Student: The target is a DUF1579 domain-containing protein from Agarivorans, possibly just one domain of it: MKLSILLLPFLLTSGLLHAQDAINLDSLIGLWGSSEDQGQSIWGYDQYNADGTINSWGTFPDSIADFRIDGRYEISGELGTTICLTISRTSHPEILPVGTQWCDQIISISEDEFVYQDPDGEQHVLYRQKVGEAYY

The starting design is a 64-residue minibinder: MRDYRKELYAERLPDGTIRITLRIYTKDPKDPRVLRAARSFRAFHRKYKNASQRWTLRVIIERI

This is the structural model for those sequences.
């Protein structure tokens, strides 16, 4: 009668699998860079703050079109994988007015990379930056 | 005199969509600065295109 002992490990493993799907939101906090060359050059920054605010800014090389976008973010969904942003301040109100909201799906957050998926199914990668590297 | 300049502007299309235009004036359309500016602008659009307001982009490279 050894079959009953094997069932207990499966029940504990099922609980661990559910917990392993959860995103560690503390890992989101910090400075992230948008890049077209796998983090070698950064065209835009996102700073996720512990108080629920986000600060985004950047400039294009040799461009006159600098941007600054501030807002709040909220995490939701059964697995904590939906991230929604609401703009509170914007340098480009014609396309990103105050009150604009959108939601993305968090795919993964690691020491170096934050991967999310937009509503069109396109994945985006942000690269963790050192604190103060592009602080303004 | 200048071998390169850029303009960035927005306009509302008849269907309500906002079109953002990056117009680049250059003597050399293959200039790495021109290509980098266009690439970064398209990346900005990809990042924010799903914010709840419909908008689109175009890049115009005008040889001078």
């Amino acid at each position: 009668m050894k079959l009953s002992i094997l069932l207990l490990p499966f029940l504990l493993t099922s609980g661990l699998l559910h917990a392993q799907d959860a995103i560690n939101l503390d890992s989101l906090i910090g400075l992230w860079g948008s890049s077209e060359d796998q983090g070698q050059s950064i065209w835009g920054y996102d700073q996720y703050n512990a108080d629920g605010t986000i600060n985004s800014w950047g400039t294009f090389p040799d461009s006159i079109a600098d941007f600054r976008i501030d807002g709040r973010y909220e995490i939701s969904g059964e697995l904590g994988t939906t991230i929604c942003l609401t703009i509170s301040r914007t340098s480009h109100p014609e396309i990103l007015p105050v009150g604009t909201q959108w939601c993305d799906q968090i795919i993964s957050i690691s020491e170096d990379e934050f991967v999310y998926q937009d509503p069109d199914g396109e994945q985006h990668v942000l690269y963790r930056q050192k604190v103060g590297e592009a602080y303004y | 005199m200048r071998d390169y300049r850029k303009e960035l502007y927005a306009e509302r299309l008849p269907d309500g969509t906002i079109r953002i235009t990056l117009r680049i004036y250059t003597k050399d359309p293959k200039d790495p600065r021109v290509l980098r500016a266009a690439r970064s602008f398209r990346a900005f659009h990809r990042k924010y295109k799903n914010a709840s307001q419909r908008w689109t982009l175009r890049v115009i490279i005008e040889r001078i």

Where do they meet?

Tutor: The binder's helix and following loop lie against target strands carrying Trp43, Phe67 and Ile69, with acidic residues nearby. Its strands reach the target loops around Asp62 and Ile95. Every structure and outcome here is computed rather than measured. Each variant is compared with the parent, the best design so far.

Student: Is K47I harmful or helpful to the complex?

Tutor: Very harmful, by prediction. The binder's helical Lys47 packs on target Trp43, hydrogen-bonds to Ser34 and pairs with Asp46. Isoleucine cannot make either polar contact, which probably explains why no reliable pose emerges.

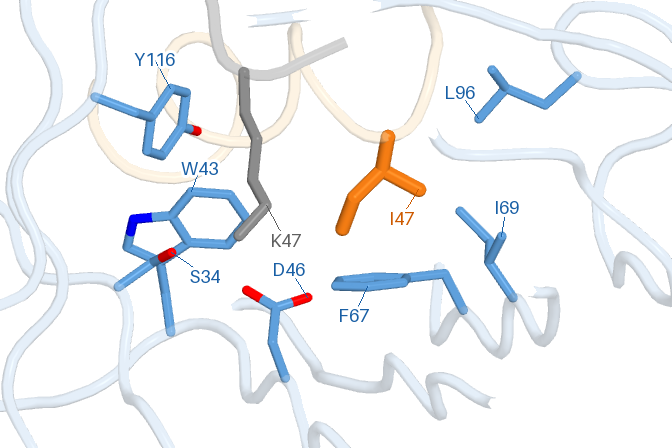
K47I overlaid on the parent's pose near target Ser34, Trp43 and Asp46, with the old side chain gray, the new orange and target residues blue. The close-ups each come from a single predicted structure, whose polar contacts are dashed; the text follows the consensus of the predictions, so the two can differ.

Student: After K6R/Y48R/A51T, does binding go down?

Tutor: Yes, predicted binding falls sharply, and placement becomes uncertain. In the parent, strand residue Lys6 meets target Pro61 and Asp62, while loop residues Tyr48 and Ala51 touch target Trp102. Tyr48 also covers target Ile69 and Leu96, where a charge may fit badly, though no mutation is isolated.

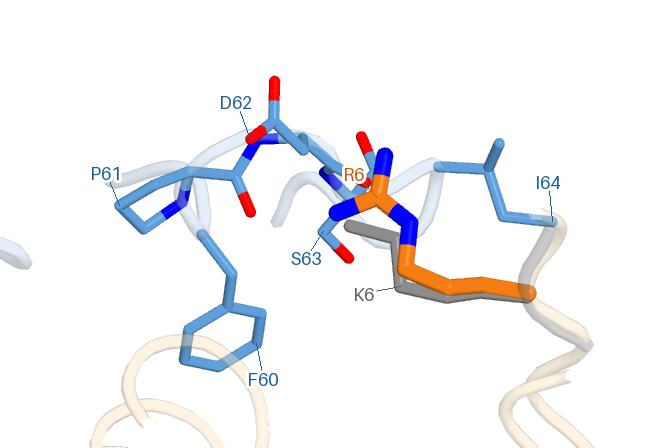
K6R overlaid on the parent's pose, beside target Pro61 and Asp62.

Student: Is the effect of S40N on affinity positive, negative or null?

Tutor: Positive, in the model. The binder's helical Ser40 only grazes target Trp43 and Pro61. Asparagine packs against Trp43, plausibly because it reaches farther. This becomes the parent.

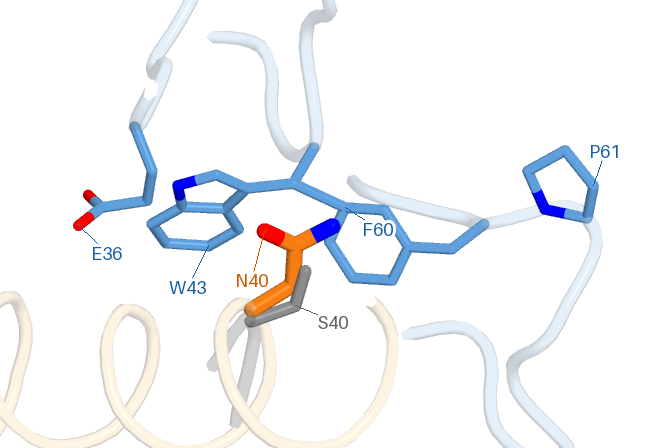
S40N near target Trp43 and Pro61.

Student: Is the binder improved by R36A?

Tutor: It appears not; the prediction hardly changes. The binder's helical Arg36 gives up a salt bridge to target Asp62, and alanine just brushes Pro61. That bridge seems dispensable, but the parent stays.

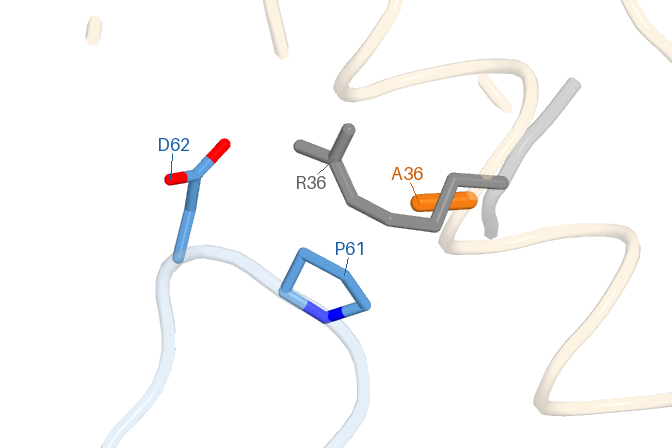
R36A beside target Pro61 and Asp62.

Student: Does F44H/K47R harm or help?

Tutor: It is predicted to harm greatly, leaving no dependable pose. The binder's helical Phe44 lies against target Trp43 and Phe67, which may disfavor the more polar histidine. Arginine keeps Lys47's charge but changes its geometry. Either could be responsible.

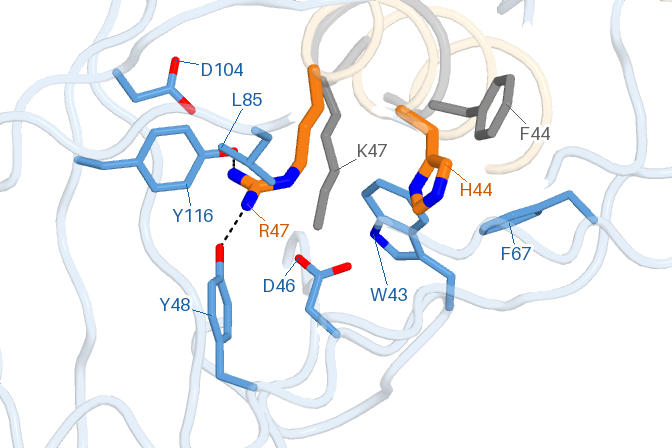
F44H/K47R near target Trp43, Asp46 and Phe67.

Student: Does binding drop with K6R/F44R?

Tutor: Yes, steeply, and the model cannot settle on a pose. Binder Lys6 originally contacts target Asp62 through Ile64. Putting charge at Phe44's aromatic contact is a plausible culprit, but K6R may contribute.

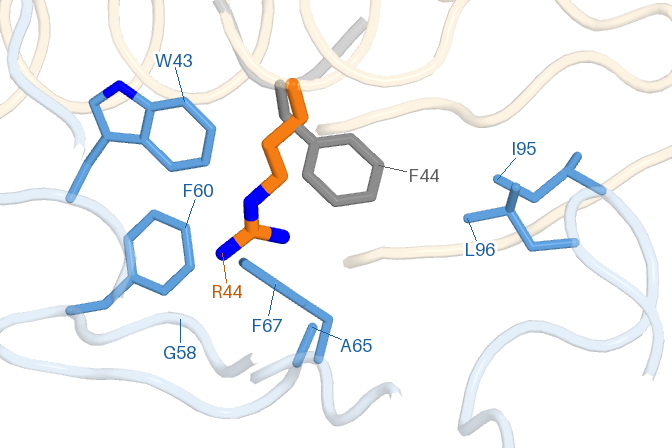
F44R near target Trp43 and Phe67.

Student: What effect does A43V/Y48F have on affinity?

Tutor: A strongly negative predicted effect, with no trustworthy pose. The binder's helical Ala43 sits against target Glu36 and Trp43, where valine may crowd. Binder Tyr48 loses only its hydroxyl, and its packing contacts don't explain why that would matter.

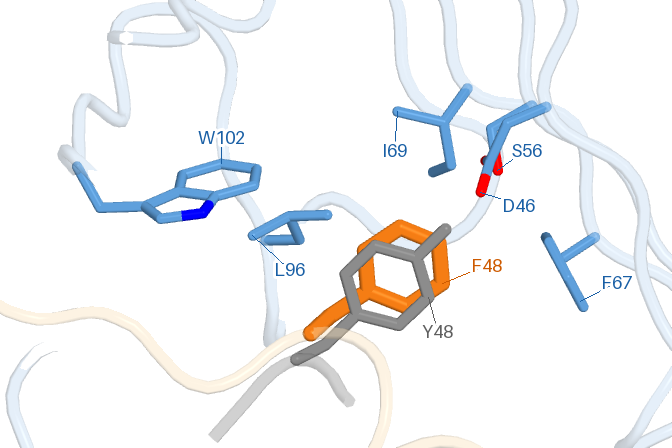
Y48F near target Ile69, Leu96 and Trp102.

Student: Does L22F/A37P improve the binder?

Tutor: Apparently not; predicted binding is about level. Binder strand position 22 makes no lasting target contact either way. In the helix, Pro37 adds a contact with target Pro61 that alanine lacks, without evident benefit. Neither is kept.

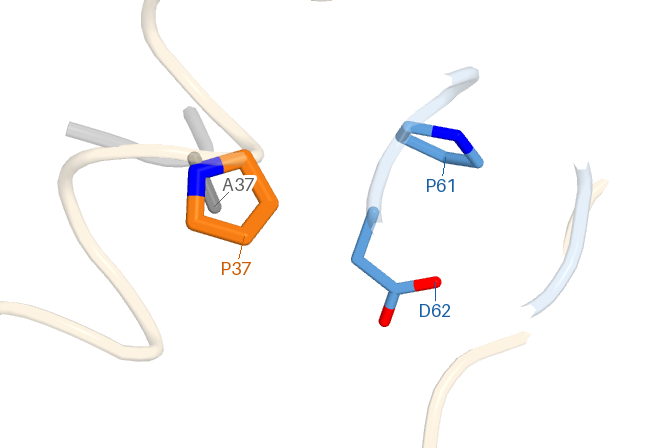
A37P near target Pro61 and Asp62.

Student: Is R39I/R46S helpful or harmful?

Tutor: Severely harmful, by prediction, and the pose becomes unreliable. On the binder's helix, Arg39 rests against target Glu36, and Arg46 bridges Glu36 and Glu122. Removing both positive charges likely leaves those acids poorly matched.

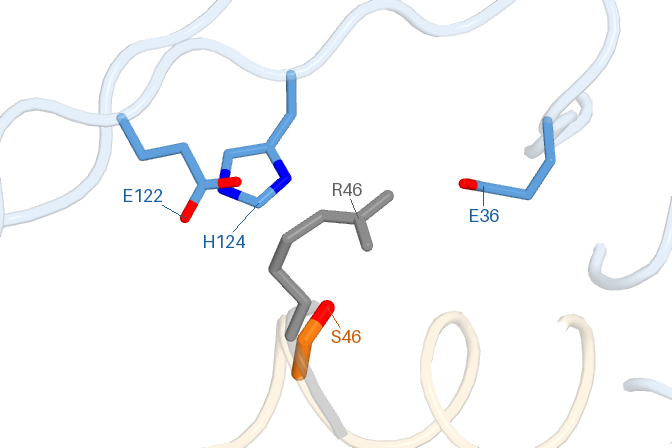
R46S overlaid on the parent's pose, near target Glu36 and Glu122.

Student: Does binding fall after I20W?

Tutor: No, it is expected to stay about level. Binder strand residue Ile20 touches target Ile95; tryptophan keeps that contact and adds His92. Other contacts appear too, yet the extra bulk brings no clear gain, so the parent stands.

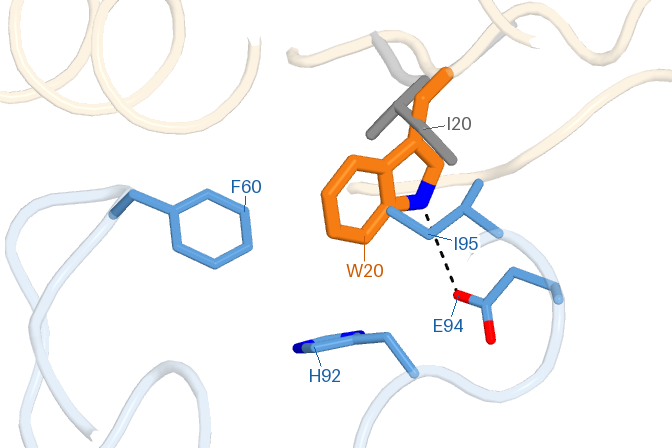
I20W beside target His92 and Ile95.

Student: What is the effect of K6Q/A51R?

Tutor: Positive for predicted affinity. Binder Gln6 keeps lysine's hydrogen bond to the target Asp62 backbone and adds bonds to Ser63 and the Ile64 backbone. Binder Arg51 retains alanine's contact with target Trp102, reaches Leu96, and takes over Lys49's salt bridges to target Asp118 and Asp120. Either mutation could drive the gain; both carry forward.

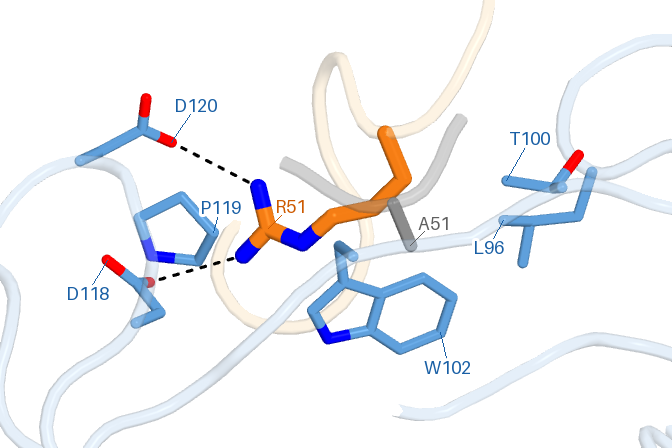
A51R near target Trp102, Asp118 and Asp120.

Student: Is the binder better with K49Y?

Tutor: It appears not; modelled binding worsens. The binder's loop residue Lys49 only skims target Asp120 here, whereas tyrosine packs on Ile95. Binder Arg51 trades its bridges to target Asp118 and Asp120 for one to Asp104, suggesting an unfavorable loop rearrangement.

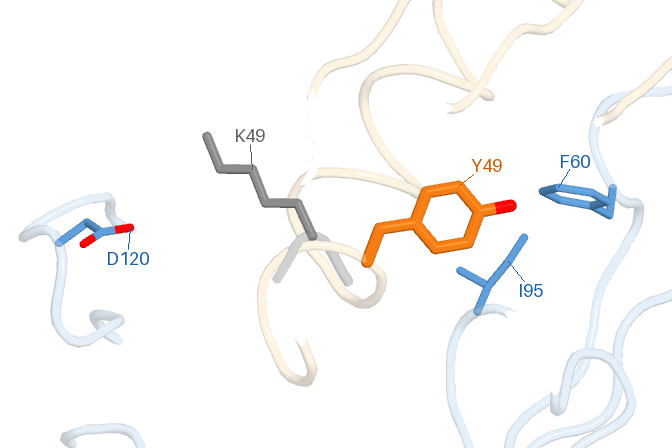
K49Y with target Ile95 and Asp120.

Student: Does S52D/Q53I hurt or help?

Tutor: It is predicted to help. In the binder's loop, Asp52 abandons serine's contacts with target Pro97 and Thr100. Ile53 swaps glutamine's hydrogen bond to the target Glu94 backbone for hydrophobic packing on Ile95, and binder Lys49 regains its bridge to target Asp120. The credit can't be divided, and both mutations join the parent.

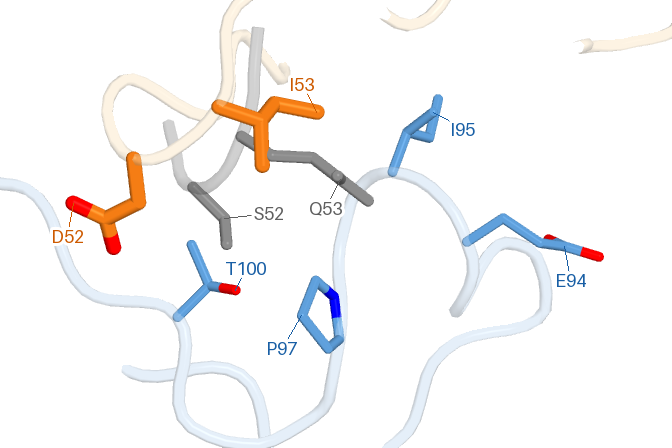
S52D/Q53I near target Glu94, Ile95, Pro97 and Thr100.

Student: Does binding weaken with I20V/F41H/L57A?

Tutor: No, predicted binding strengthens. Binder Val20 still touches target Ile95. Helical His41 loses phenylalanine's faint contact with target Phe60, and strand position 57 has no persistent target contact either way. These contacts don't explain the gain, which may be indirect: binder Gln6 recovers hydrogen bonds to target Asp62 and Ser63, and binder Leu8 meets target Ala65. All three are kept.

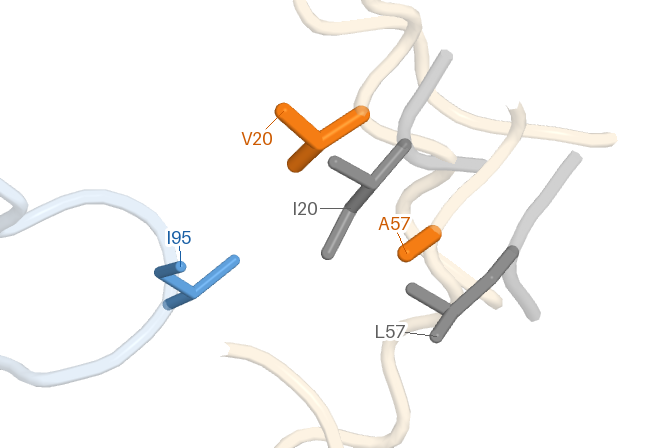
I20V/L57A, with target Ile95.

Student: How does R36L/K49L affect affinity?

Tutor: Very negatively, in the model. Binder Leu36 loses the bridge to target Asp62 and scarcely reaches Ser41 and Phe60. Binder Leu49 exchanges bridges to target Asp118, Asp120 and Glu122 for packing on Ile95. Since R36A is tolerated and K49Y costly, I suspect position 49 more.

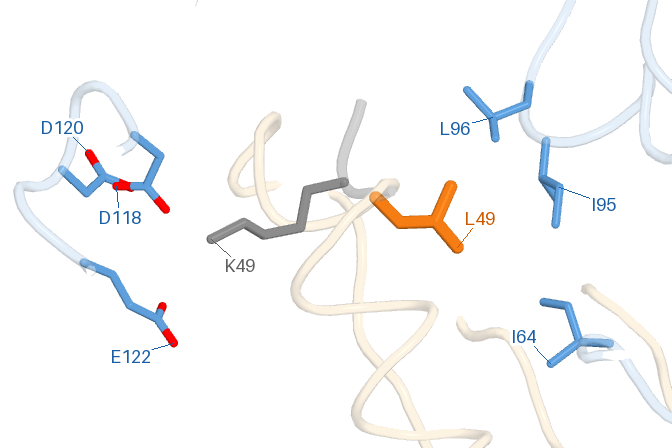
K49L with target Ile95, Asp118, Asp120 and Glu122.

Student: Is N40L/W55R an improvement?

Tutor: It appears not; computed binding declines. Binder Leu40 touches target Trp43 and Phe60, as asparagine does. On the binder's third strand, Arg55 keeps tryptophan's contact with target Ile95 and adds a backbone hydrogen bond. However, binder Gln6 and Leu8 lose target Ser63 and Ala65, perhaps reflecting a shifted fit.

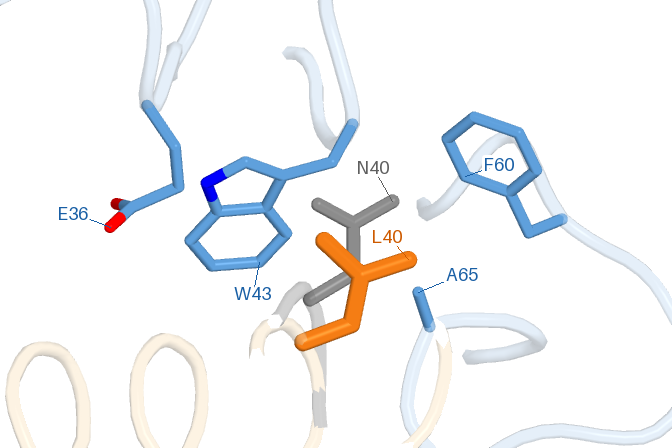
N40L near target Trp43 and Phe60.

Student: Is L22M/A43V harmful or helpful?

Tutor: Harmful, by prediction. Binder Met22 packs on target Ser63, which leucine only grazes, and binder Val43 keeps alanine's partners, target Glu36 and Trp43. Binder Gln6 loses hydrogen bonds to target Asp62 and Ser63. Either larger contact might displace it.

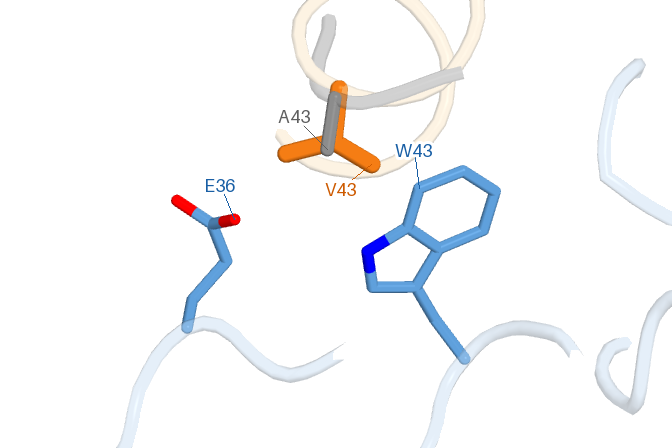
A43V against target Glu36 and Trp43.

Student: Which design comes out best overall?

Tutor: The one carrying K6Q/I20V/S40N/F41H/A51R/S52D/Q53I/L57A, with a confidently modelled interface and far better predicted binding than the start: MRDYRQELYAERLPDGTIRVTLRIYTKDPKDPRVLRAARNHRAFHRKYKNRDIRWTARVIIERI

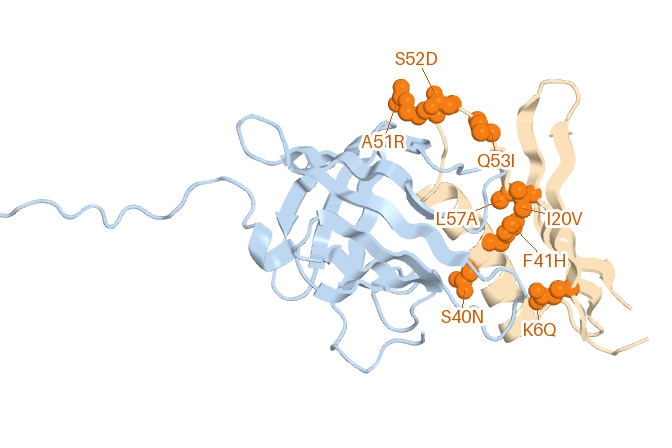
The final complex, with the target pale blue, the binder pale orange and side chains differing from the start as orange spheres.

Student: What does this target want from a binder?

Tutor: The predictions favor aromatic binder residues, Phe44 and Tyr48, over target Trp43, Phe67 and Ile69, with Asn40 and a small Ala43 alongside. They favor positive charges facing the acids: binder Lys47 at target Asp46, Arg46 at Glu36 and Glu122, and Lys49 at Asp118, Asp120 and Glu122. Binder Arg51 ends up against target Pro119.

At the edges, they favor binder Gln6 hydrogen-bonding to the target's Asp62 loop, and hydrophobic binder residues 18, 20, 53 and 55 around target Ile95 and Pro97.

They argue against replacing binder Lys47 or Lys49 with hydrophobic residues, the evidence from single mutations. Combined mutations also caution against charge at 44 or 48, valine at 43, and removing Arg39 and Arg46 together. Extra contacts alone do not ensure better predicted binding.